Designing an antibody against an anti-sigma factor antagonist

How do you cover a greasy patch of protein while satisfying the polar groups in and around it? That is the problem at this site on an anti-sigma factor antagonist from Alphaproteobacteria. Its helices present leucine, isoleucine, valine and phenylalanine, interspersed with serines and flanked by charged side chains.

Here is the target: MMESQTIGEMRVLSLTGRLDSINAAEMEAAIVAEIREGAVRLVLDCSGLTYVSSAGLRVFLVVAKRMREIGGRVILAGLAPSVKEVFAISGFLQILTVCETRDDAIAMYEQEAAR

And here is our starting antibody Fv: VH: EVQLVESGGGLVQPGGSLKLSCAASGFTFSSYFMNWVRQAPGKGLEWVARILNKLLGYDTYYADSVKDRFTISRDDSKNTAYLQMNNLKTEDTAVYYCARLPLYDPSVFRYWGQGTLVTVSS VL: QTVVTQEPSLTVSPGGTVTLTCGSSTGAVDEFNSANWVQQKPGQAPRGLIGSTSKRLSGTPARFSGSLLGGKAALTLSGVQPEDEAEYYCLLQSFDDAVFGGGTKLTVL

Predicted complex (target, then binder):
């Protein structure tokens, strides 16, 4: 399940439940739709994610590449320890920006804007 | 010392089957994705298959050229990866390597196995 | 159906600098393609040089560097040595897909 919130120029998407082969395509389409609506500064709040499969990890790669293509950025936040381990093993922490909380991600964007 | 040792190659007729093994040592095998790569005589490298680790459900991926004929698998208790090859064709003739190909992982592993030759001929 | 394109051959003098490139038929290459560079000398097994686009693997000499250049992955050799004469393969990959280029034969004269 995904919920959307706009905070200033940022779009915050809250992801909950499992992200696996069953729902990865639907979740990807939902996030891509938010990007097409003009979300250039994206935060994925992953604090509600309980499980991510390899199909789920691919969703994050697609989103990151899409944001790159439009000159935007995505920041992930709130990965539970078990999910963060999946990211670490897969090497995703080397190529994706991950913060501890959604507020940290928002603050990062605000700091960049004040420059 | 990191080692990958392939075995199980040999001569087989078209339509036949063969199972390759890759014995690993010197690293925590269960944590890493494993790959098979082949090289036909006088040709370049071709990626064949990948198997992910337990945390990622041992998901498998294949090159189109081998899909539905080859099956990659692993046994973490034996530190071994496998490639089951069925319905072999003459174009499957190659040296088969197992390898840890770094994806986004900051791995320092640079060595491949020595390869095992598979010859598919009448 | 992805095609990965490399220069078929290049020549460089000892001590010189050469850049090998790796392009994709599907678009510009970026860090999400996770370019790997593999060296193979005649009669030998391949060995990895660079993973994750720019990360030197253990034992790779410092004269090898990986980068992104003009929408392609690039392998630059600075201060080329005679022993660098080899074939160099580029691998572009993701979780579910990996494609090698045709290889570049590097001659050191």
């Amino acid at each position: 399940m995904m919920e959307s919130q706009t905070i200033g120029e940022m779009r915050v998407l809250s992801l909950t439940g499992r992200l696996d082969s069953i729902n990865a395509a639907e979740m990807e389409a939902a996030i891509v739709a938010e990007i097409r609506e003009g979300a250039v500064r994206l935060v994925l709040d992953c604090s509600g994610l309980t499980y991510v499969s390899s199909a789920g990890l691919r969703v994050f790669l697609v989103v990151a590449k899409r944001m790159r293509e439009i000159g935007g950025r995505v920041i992930l936040a709130g990965l539970a320890p078990s999910v963060k381990e999946v990211f670490a093993i897969s090497g995703f922490l080397q190529i994706l920006t991950v913060c501890e909380t959604r507020d940290d991600a928002i603050a990062m964007y605000e700091q960049e804007a004040a420059r | 010392e990191v080692q990958l040792v392939e075995s199980g190659g040999g001569l087989v007729q078209p339509g036949g089957s063969l199972k390759l093994s890759c014995a690993a040592s010197g690293f925590t095998f269960s944590s890493y994705f494993m790959n098979w790569v082949r090289q036909a005589p006088g040709k370049g490298l071709e990626w064949v298959a990948r198997i992910l680790n337990k945390l990622l459900g041992y998901d498998t991926y294949y090159a189109d050229s081998v899909k539905d004929r080859f099956t990659i698998s692993r046994d973490d208790s034996k530190n071994t990866a496998y490639l089951q090859m069925n319905n072999l064709k003459t174009e499957d003739t190659a040296v088969y390597y197992c390898a840890r190909l770094p994806l986004y992982d900051p791995s320092v592993f640079r060595y491949w196995g020595q390869g095992t030759l598979v010859t598919v001929s009448s | 159906q992805t095609v990965v394109t490399q220069e078929p051959s290049l020549t460089v003098s000892p001590g010189g600098t050469v850049t090998l490139t790796c392009g994709s038929s599907t678009g510009a290459v970026d860090e999400f393609n996770s370019a790997n560079w593999v060296q193979q000398k005649p009669g030998q097994a391949p060995r990895g040089l660079i993973g994750s686009t720019s990360k030197r693997l253990s034992g790779t000499p410092a004269r090898f560097s990986g980068s992104l250049l003009g929408g392609k992955a690039a392998l630059t050799l600075s201060g080329v040595q005679p022993e660098d004469e080899a074939e160099y393969y580029c691998l572009l990959q993701s979780f579910d897909d990996a494609v090698f280029g045709g290889g570049t034969k590097l001659t050191v004269l």

Every structure and every change in binding we discuss comes from computation, with nothing measured. Antibody residues are labelled heavy or light, and all others belong to the target. Numbering runs sequentially along each chain. Each variant is made from, and compared with, the best design so far, which we call the incumbent.

1. We begin with two swaps, heavy Leu55→Ile and heavy Tyr104→Ser. The leucine rests against target Glu85, Val86 and Ile89, and the tyrosine against Leu61, Gly91, Phe92 and Ile95. The variant is superior by the score and becomes the incumbent. Heavy Ile55 keeps only Glu85, while heavy Ser104 hydrogen-bonds to the backbone of Ala88 and, through its own backbone, to Gln94. Heavy Phe33, heavy Leu56 and heavy Leu103 gain packing, though light Asp30 loses its salt bridge to Lys65. The new contacts may outweigh the lost ones, but we cannot credit either swap alone.

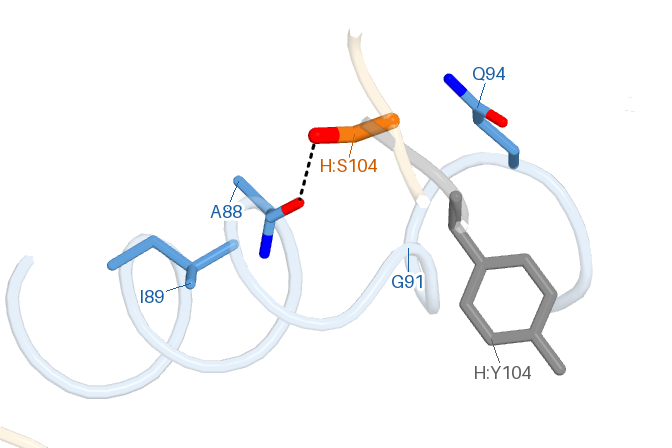
Heavy Tyr104→Ser, with the old side chain gray, the new one orange, and target Ala88, Ile89, Gly91 and Gln94 blue. Throughout, dashed lines are the polar contacts of just the one model drawn; the discussion ignores those that don't recur across predictions.

2. Heavy Gly57→Asp adds a side chain in CDR-H2, where the glycine has no lasting contact with the target. By the score, the two designs are about level, so the incumbent stays. The aspartate hydrogen-bonds to target Tyr51, a gain that may just offset the cost of taking water away from a carboxylate.

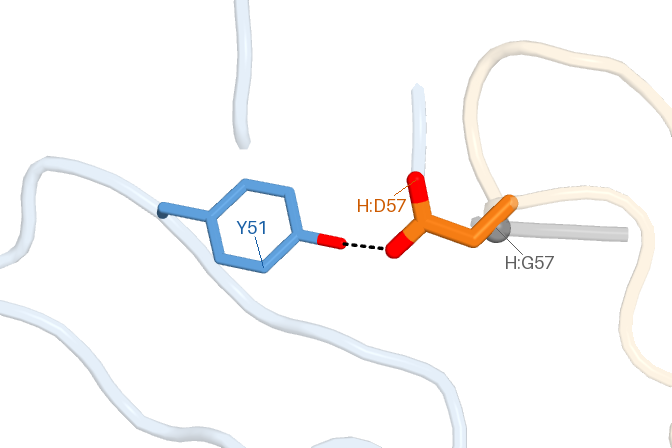
Heavy Gly57→Asp beside target Tyr51.

3. Now consider light Phe32→Arg with light Ser94→Asp. The phenylalanine lies across target Leu61, Ala64, Lys65, Arg68 and Ile95, and the serine just grazes Arg58. This pair is far inferior by the score and is dropped. The complex cannot be modelled reliably, so we have no new contacts to inspect. Trading a ring for a positive charge near Lys65 and Arg68 looks unfavorable, though the aspartate may contribute too.

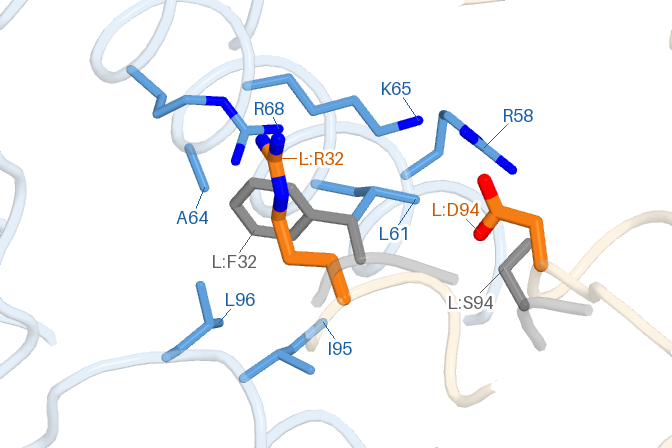
Light Phe32→Arg and light Ser94→Asp, with target residues including Arg58, Leu61, Lys65, Arg68 and Ile95.

4. Light Glu31→Leu comes with light Ser52→Arg. The glutamate forms a salt bridge with target Arg68, while the serine brushes Gln94. The result is far inferior by the score, and we keep neither swap. Again, no trustworthy arrangement of the complex emerges. Leucine cannot make that salt bridge, and both swaps make the antibody more positive near a basic stretch of the target, so either could be responsible.

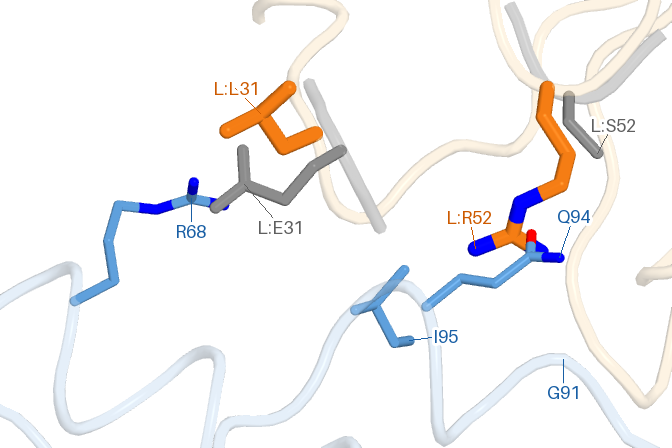
Light Glu31→Leu and light Ser52→Arg, with target Arg68, Gly91, Gln94 and Ile95.

5. Heavy Ser31→Met and heavy Asn53→Pro replace two residues that only skim target Ile89. By the score this variant is inferior, and the incumbent stands. The methionine reaches Glu85, while the proline remains at the fringe of Ile89. Those contacts do not explain the decline, although proline might constrain CDR-H2 unfavorably.

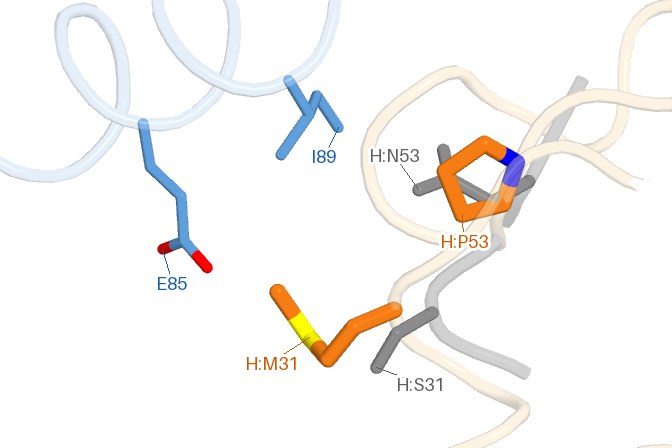
Heavy Ser31→Met and heavy Asn53→Pro near target Glu85 and Ile89.

6. In CDR-H3, heavy Leu103→Tyr changes a residue that leans on target Ser90. It proves far inferior by the score, so leucine stays. The tyrosine still meets Ser90, and heavy Ser104 gains contact with Ile89, including a hydrogen bond to its backbone. Light Phe95, meanwhile, gains Ser90 and loses Arg58. The larger ring may disturb its neighbors, but the contacts offer no clear cause for so large a drop.

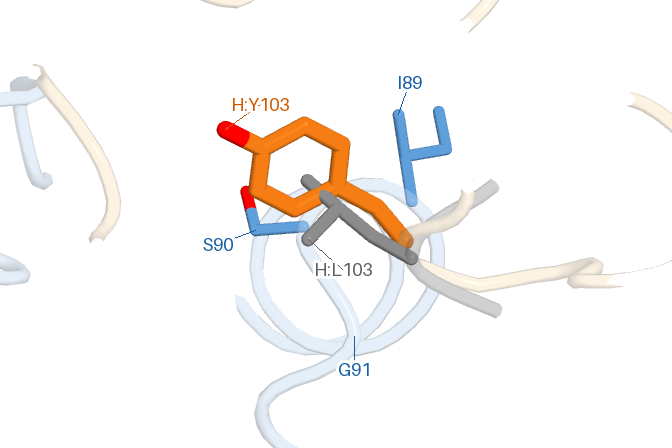
Heavy Leu103→Tyr with target Ile89, Ser90 and Gly91.

7. Next come heavy Ser104→Lys and light Ser94→Gly. The heavy serine has its hydrogen bonds to target Ala88 and Gln94, and the light serine hardly reaches Arg58. Far inferior by the score, the variant is set aside. Its placement on the target is too uncertain to interpret. A long, charged lysine may fit poorly beside the hydrophobic patch, or glycine may loosen CDR-L3.

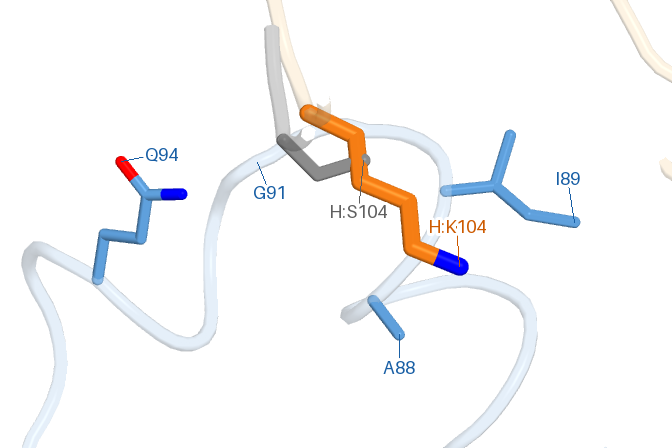
Heavy Ser104→Lys with target Ala88, Ile89, Gly91 and Gln94.

8. Heavy Asp105→Asn removes the charge from a residue with no persistent target contact. The score rates it far inferior, and the incumbent is unchanged. The asparagine sits loosely along the target from Ala88 to Gly91. Some packing appears nearby and light Asp30 regains Lys65, but heavy Ser104 loses its hydrogen bonds and light Phe32 leaves Leu61. In this setting, the amide seems to unsettle its neighbor without finding a firm partner itself.

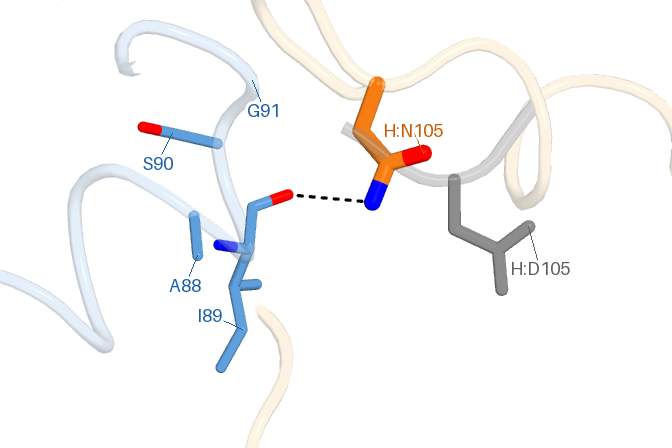
Heavy Asp105→Asn with target Ala88, Ile89, Ser90 and Gly91.

9. Take heavy Ser104→Tyr together with light Asp96→Trp. The serine hydrogen-bonds to target Ala88 and Gln94, and the aspartate makes a salt bridge with Arg58. The combination is superior by the score, and both swaps go forward. The antibody shifts on the target. Heavy Tyr104 covers Leu61, Gly91, Phe92 and Ile95, and its backbone hydrogen-bonds to Gln94. Both it and heavy Asp105 now pair backbone to backbone with Ser90. Light Trp96 lies against Ser54, Leu57 and Phe92 and hydrogen-bonds to the Ser54 backbone. Burying hydrophobic surface while satisfying backbone groups plausibly repays the lost salt bridge, though the credit belongs to the pair.

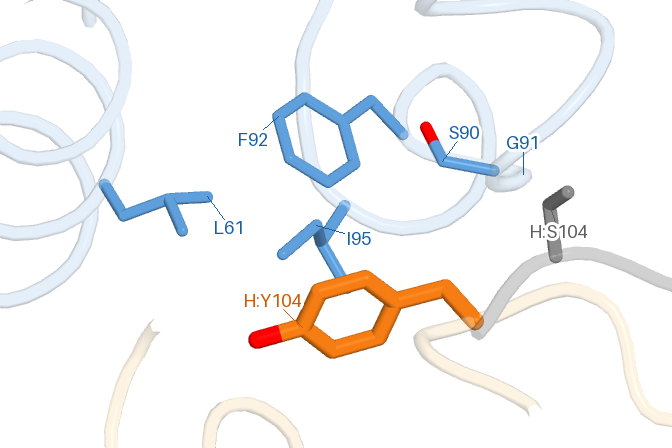
Heavy Ser104→Tyr with target Leu61, Ser90, Gly91, Phe92 and Ile95.

10. Heavy Ile55→Leu restores the starting residue where isoleucine now touches target Ser82, Glu85 and Val86. By the score it is far inferior, and isoleucine remains. The leucine trades Ser82 for Ile89. Although the light chain gains some packing, heavy Tyr32 loses Ile89, heavy Leu56 loses Leu57, and heavy Asp59 no longer presses against Ser54. These side chains are isomers, so the likely issue is shape: branching nearer the backbone seems to let the neighbors settle better.

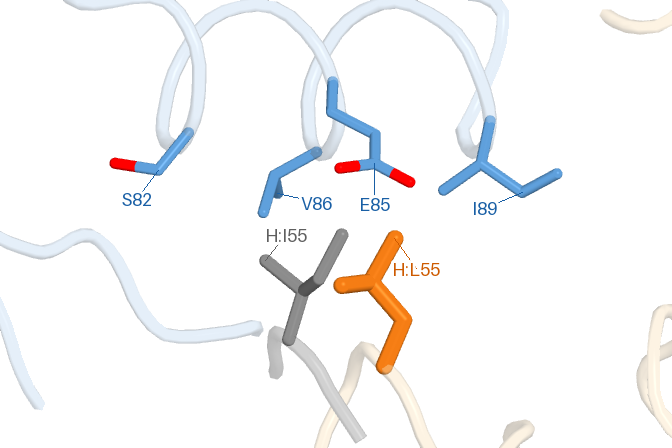
Heavy Ile55→Leu with target Ser82, Glu85, Val86 and Ile89.

11. Heavy Asp105→Asn is now made on the present incumbent, where the aspartate's backbone hydrogen-bonds to that of target Ser90. The variant is superior by the score and takes over. Asparagine keeps that bond, nestles against Ser90 and adds a hydrogen bond to the Ile89 backbone, while heavy Tyr104 gives up Leu61. An amide can donate a hydrogen bond to a backbone carbonyl, which a carboxylate cannot. Why the opposite result from variant 8? Probably the loop is only now positioned to use that donor.

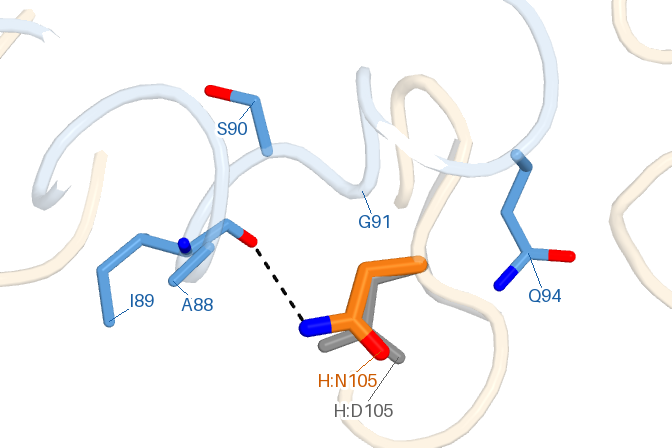
Heavy Asp105→Asn with target Ala88, Ile89, Ser90, Gly91 and Gln94.

12. Here we have heavy Asp59→Gln and heavy Tyr104→Gln. The aspartate touches and hydrogen-bonds to target Ser54, while the tyrosine covers Gly91, Phe92 and Ile95 and pairs backbones with Ser90. This design comes out far inferior by the score and is discarded. Heavy Gln59 still touches Ser54 but loses the hydrogen bond, and heavy Gln104 retains the tyrosine's partners. The cause could be the missing bond, a polar amide on a greasy surface, or both.

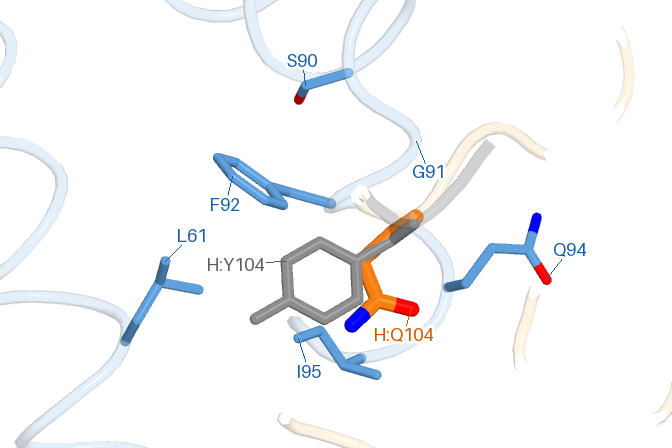
Heavy Tyr104→Gln with target residues including Ser90, Gly91, Phe92 and Ile95.

13. Light Phe95→Ser changes a CDR-L3 residue that lies along target Arg58, Leu61 and Val62. The serine version is far inferior by the score, so we keep the ring. No dependable model of the complex results. Serine is presumably too small and polar to cover this face of the helix.

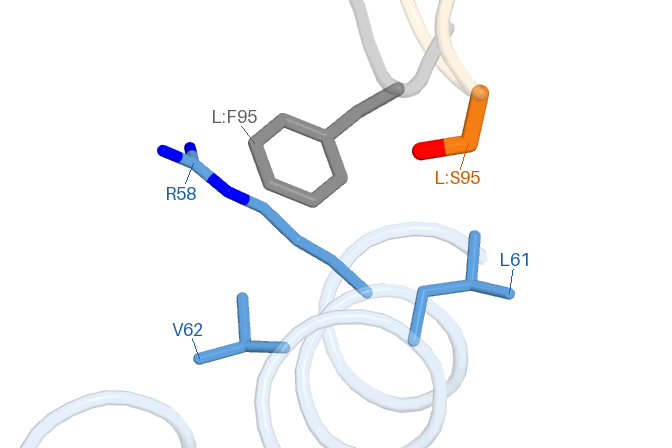
Light Phe95→Ser with target Arg58, Leu61 and Val62.

14. Heavy Tyr104→Gly is paired with light Trp96→Asp. Both rings touch target Phe92, with the tyrosine also on Gly91 and Ile95, and the tryptophan on Ser54 and Leu57. By the score, the incumbent is far superior and stays. Heavy Gly104 keeps only the backbone bond to Ser90. Light Asp96 recovers the Arg58 salt bridge, and light Phe95 picks up Leu57 and Phe92 while leaving Val62. These gains apparently cannot replace the lost packing, though we cannot divide the cost between the swaps.

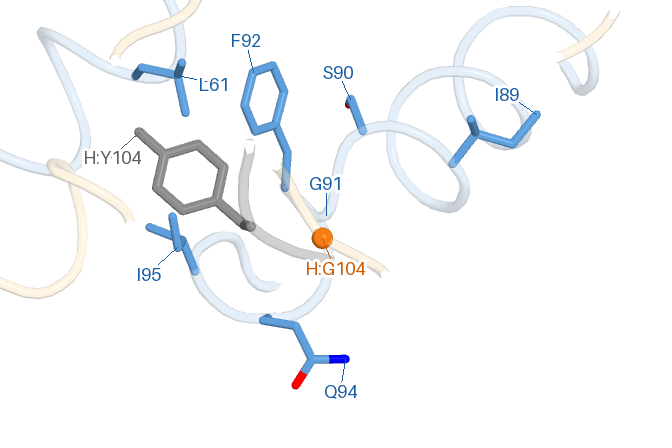
Heavy Tyr104→Gly with target residues including Leu61, Ser90, Gly91, Phe92 and Ile95.

15. What about heavy Tyr104→Gly alone, taking the ring away from target Gly91, Phe92 and Ile95? It is far inferior by the score and is not kept. The antibody shifts, and the glycine makes only glancing contact from Ala88 to Gly91 and with Gln94. Heavy Tyr32 loses Ile89, and heavy Ile55 loses Ser82 and Val86. Serine was tolerated here in an earlier setting, but this arrangement appears to rely on the ring to hold the heavy chain in place.

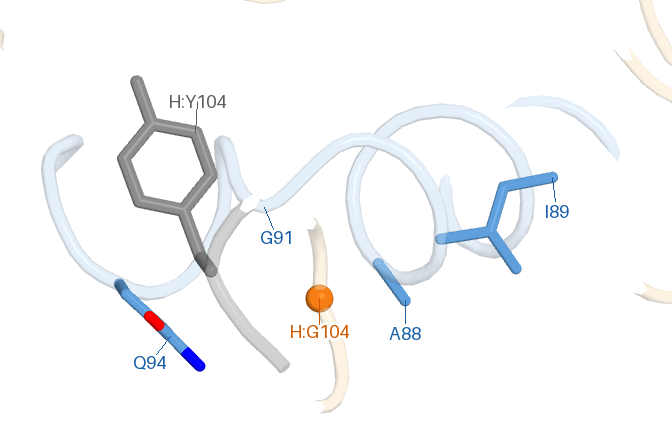
Heavy Tyr104→Gly with target Ala88, Ile89, Gly91 and Gln94.

16. Heavy Leu56→Met accompanies heavy Tyr104→Gly. The leucine sits against target Leu57 and Val86, and the tyrosine against Gly91, Phe92 and Ile95. The score marks this variant as far inferior, and the incumbent holds. Methionine keeps the leucine's partners and adds Ser54. The glycine, however, has no stable contact, and heavy Asn105 loses its hydrogen bonds to Ile89 and Ser90. Given variant 15, the missing ring is probably enough to explain the result, leaving methionine's own effect unknown.

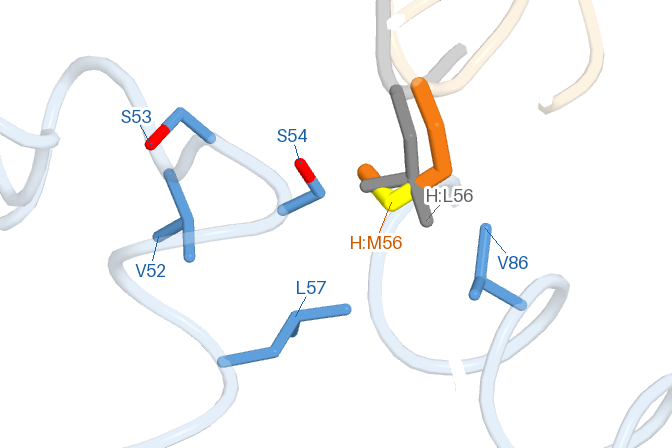
Heavy Leu56→Met with target Val52, Ser53, Ser54, Leu57 and Val86.

The best design overall is variant 11, which differs from the start by heavy Leu55→Ile, heavy Asp105→Asn and light Asp96→Trp. It is far superior to the starting antibody by the score, and its interface is predicted with confidence.

Here is its sequence: VH: EVQLVESGGGLVQPGGSLKLSCAASGFTFSSYFMNWVRQAPGKGLEWVARILNKILGYDTYYADSVKDRFTISRDDSKNTAYLQMNNLKTEDTAVYYCARLPLYNPSVFRYWGQGTLVTVSS VL: QTVVTQEPSLTVSPGGTVTLTCGSSTGAVDEFNSANWVQQKPGQAPRGLIGSTSKRLSGTPARFSGSLLGGKAALTLSGVQPEDEAEYYCLLQSFWDAVFGGGTKLTVL

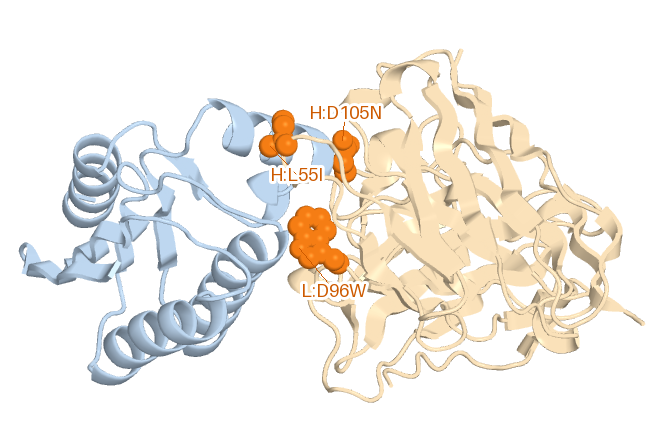
The whole final complex, with the target pale blue, the antibody pale orange, and side chains that differ from the start as orange spheres.

So what does this target want? The predictions favor aromatic side chains over its hydrophobic center: heavy Tyr104 on Gly91, Phe92 and Ile95, light Phe95 on Leu61 and Val62, and light Trp96 on Leu57 and Phe92. Single swaps support the first two, whereas the tryptophan is only ever changed alongside another residue. They also favor isoleucine over leucine at heavy 55, leucine over tyrosine at heavy 103, and a hydrogen-bond-donating asparagine at heavy 105, provided CDR-H3 already lies along the Ser90 backbone.

Around that center, the favored design keeps light Asp30 and light Glu31 opposite Lys65 and Arg68, light Phe32 on Ala64, Lys65 and Ile95, and hydrogen bonds from heavy Asp59 and heavy Tyr61 to Ser54, though none of these is tested alone. The predictions argue against stripping away the central rings and, more tentatively, against adding positive charge near the target's basic edge. They favor judging each new contact by what it does to the contacts around it.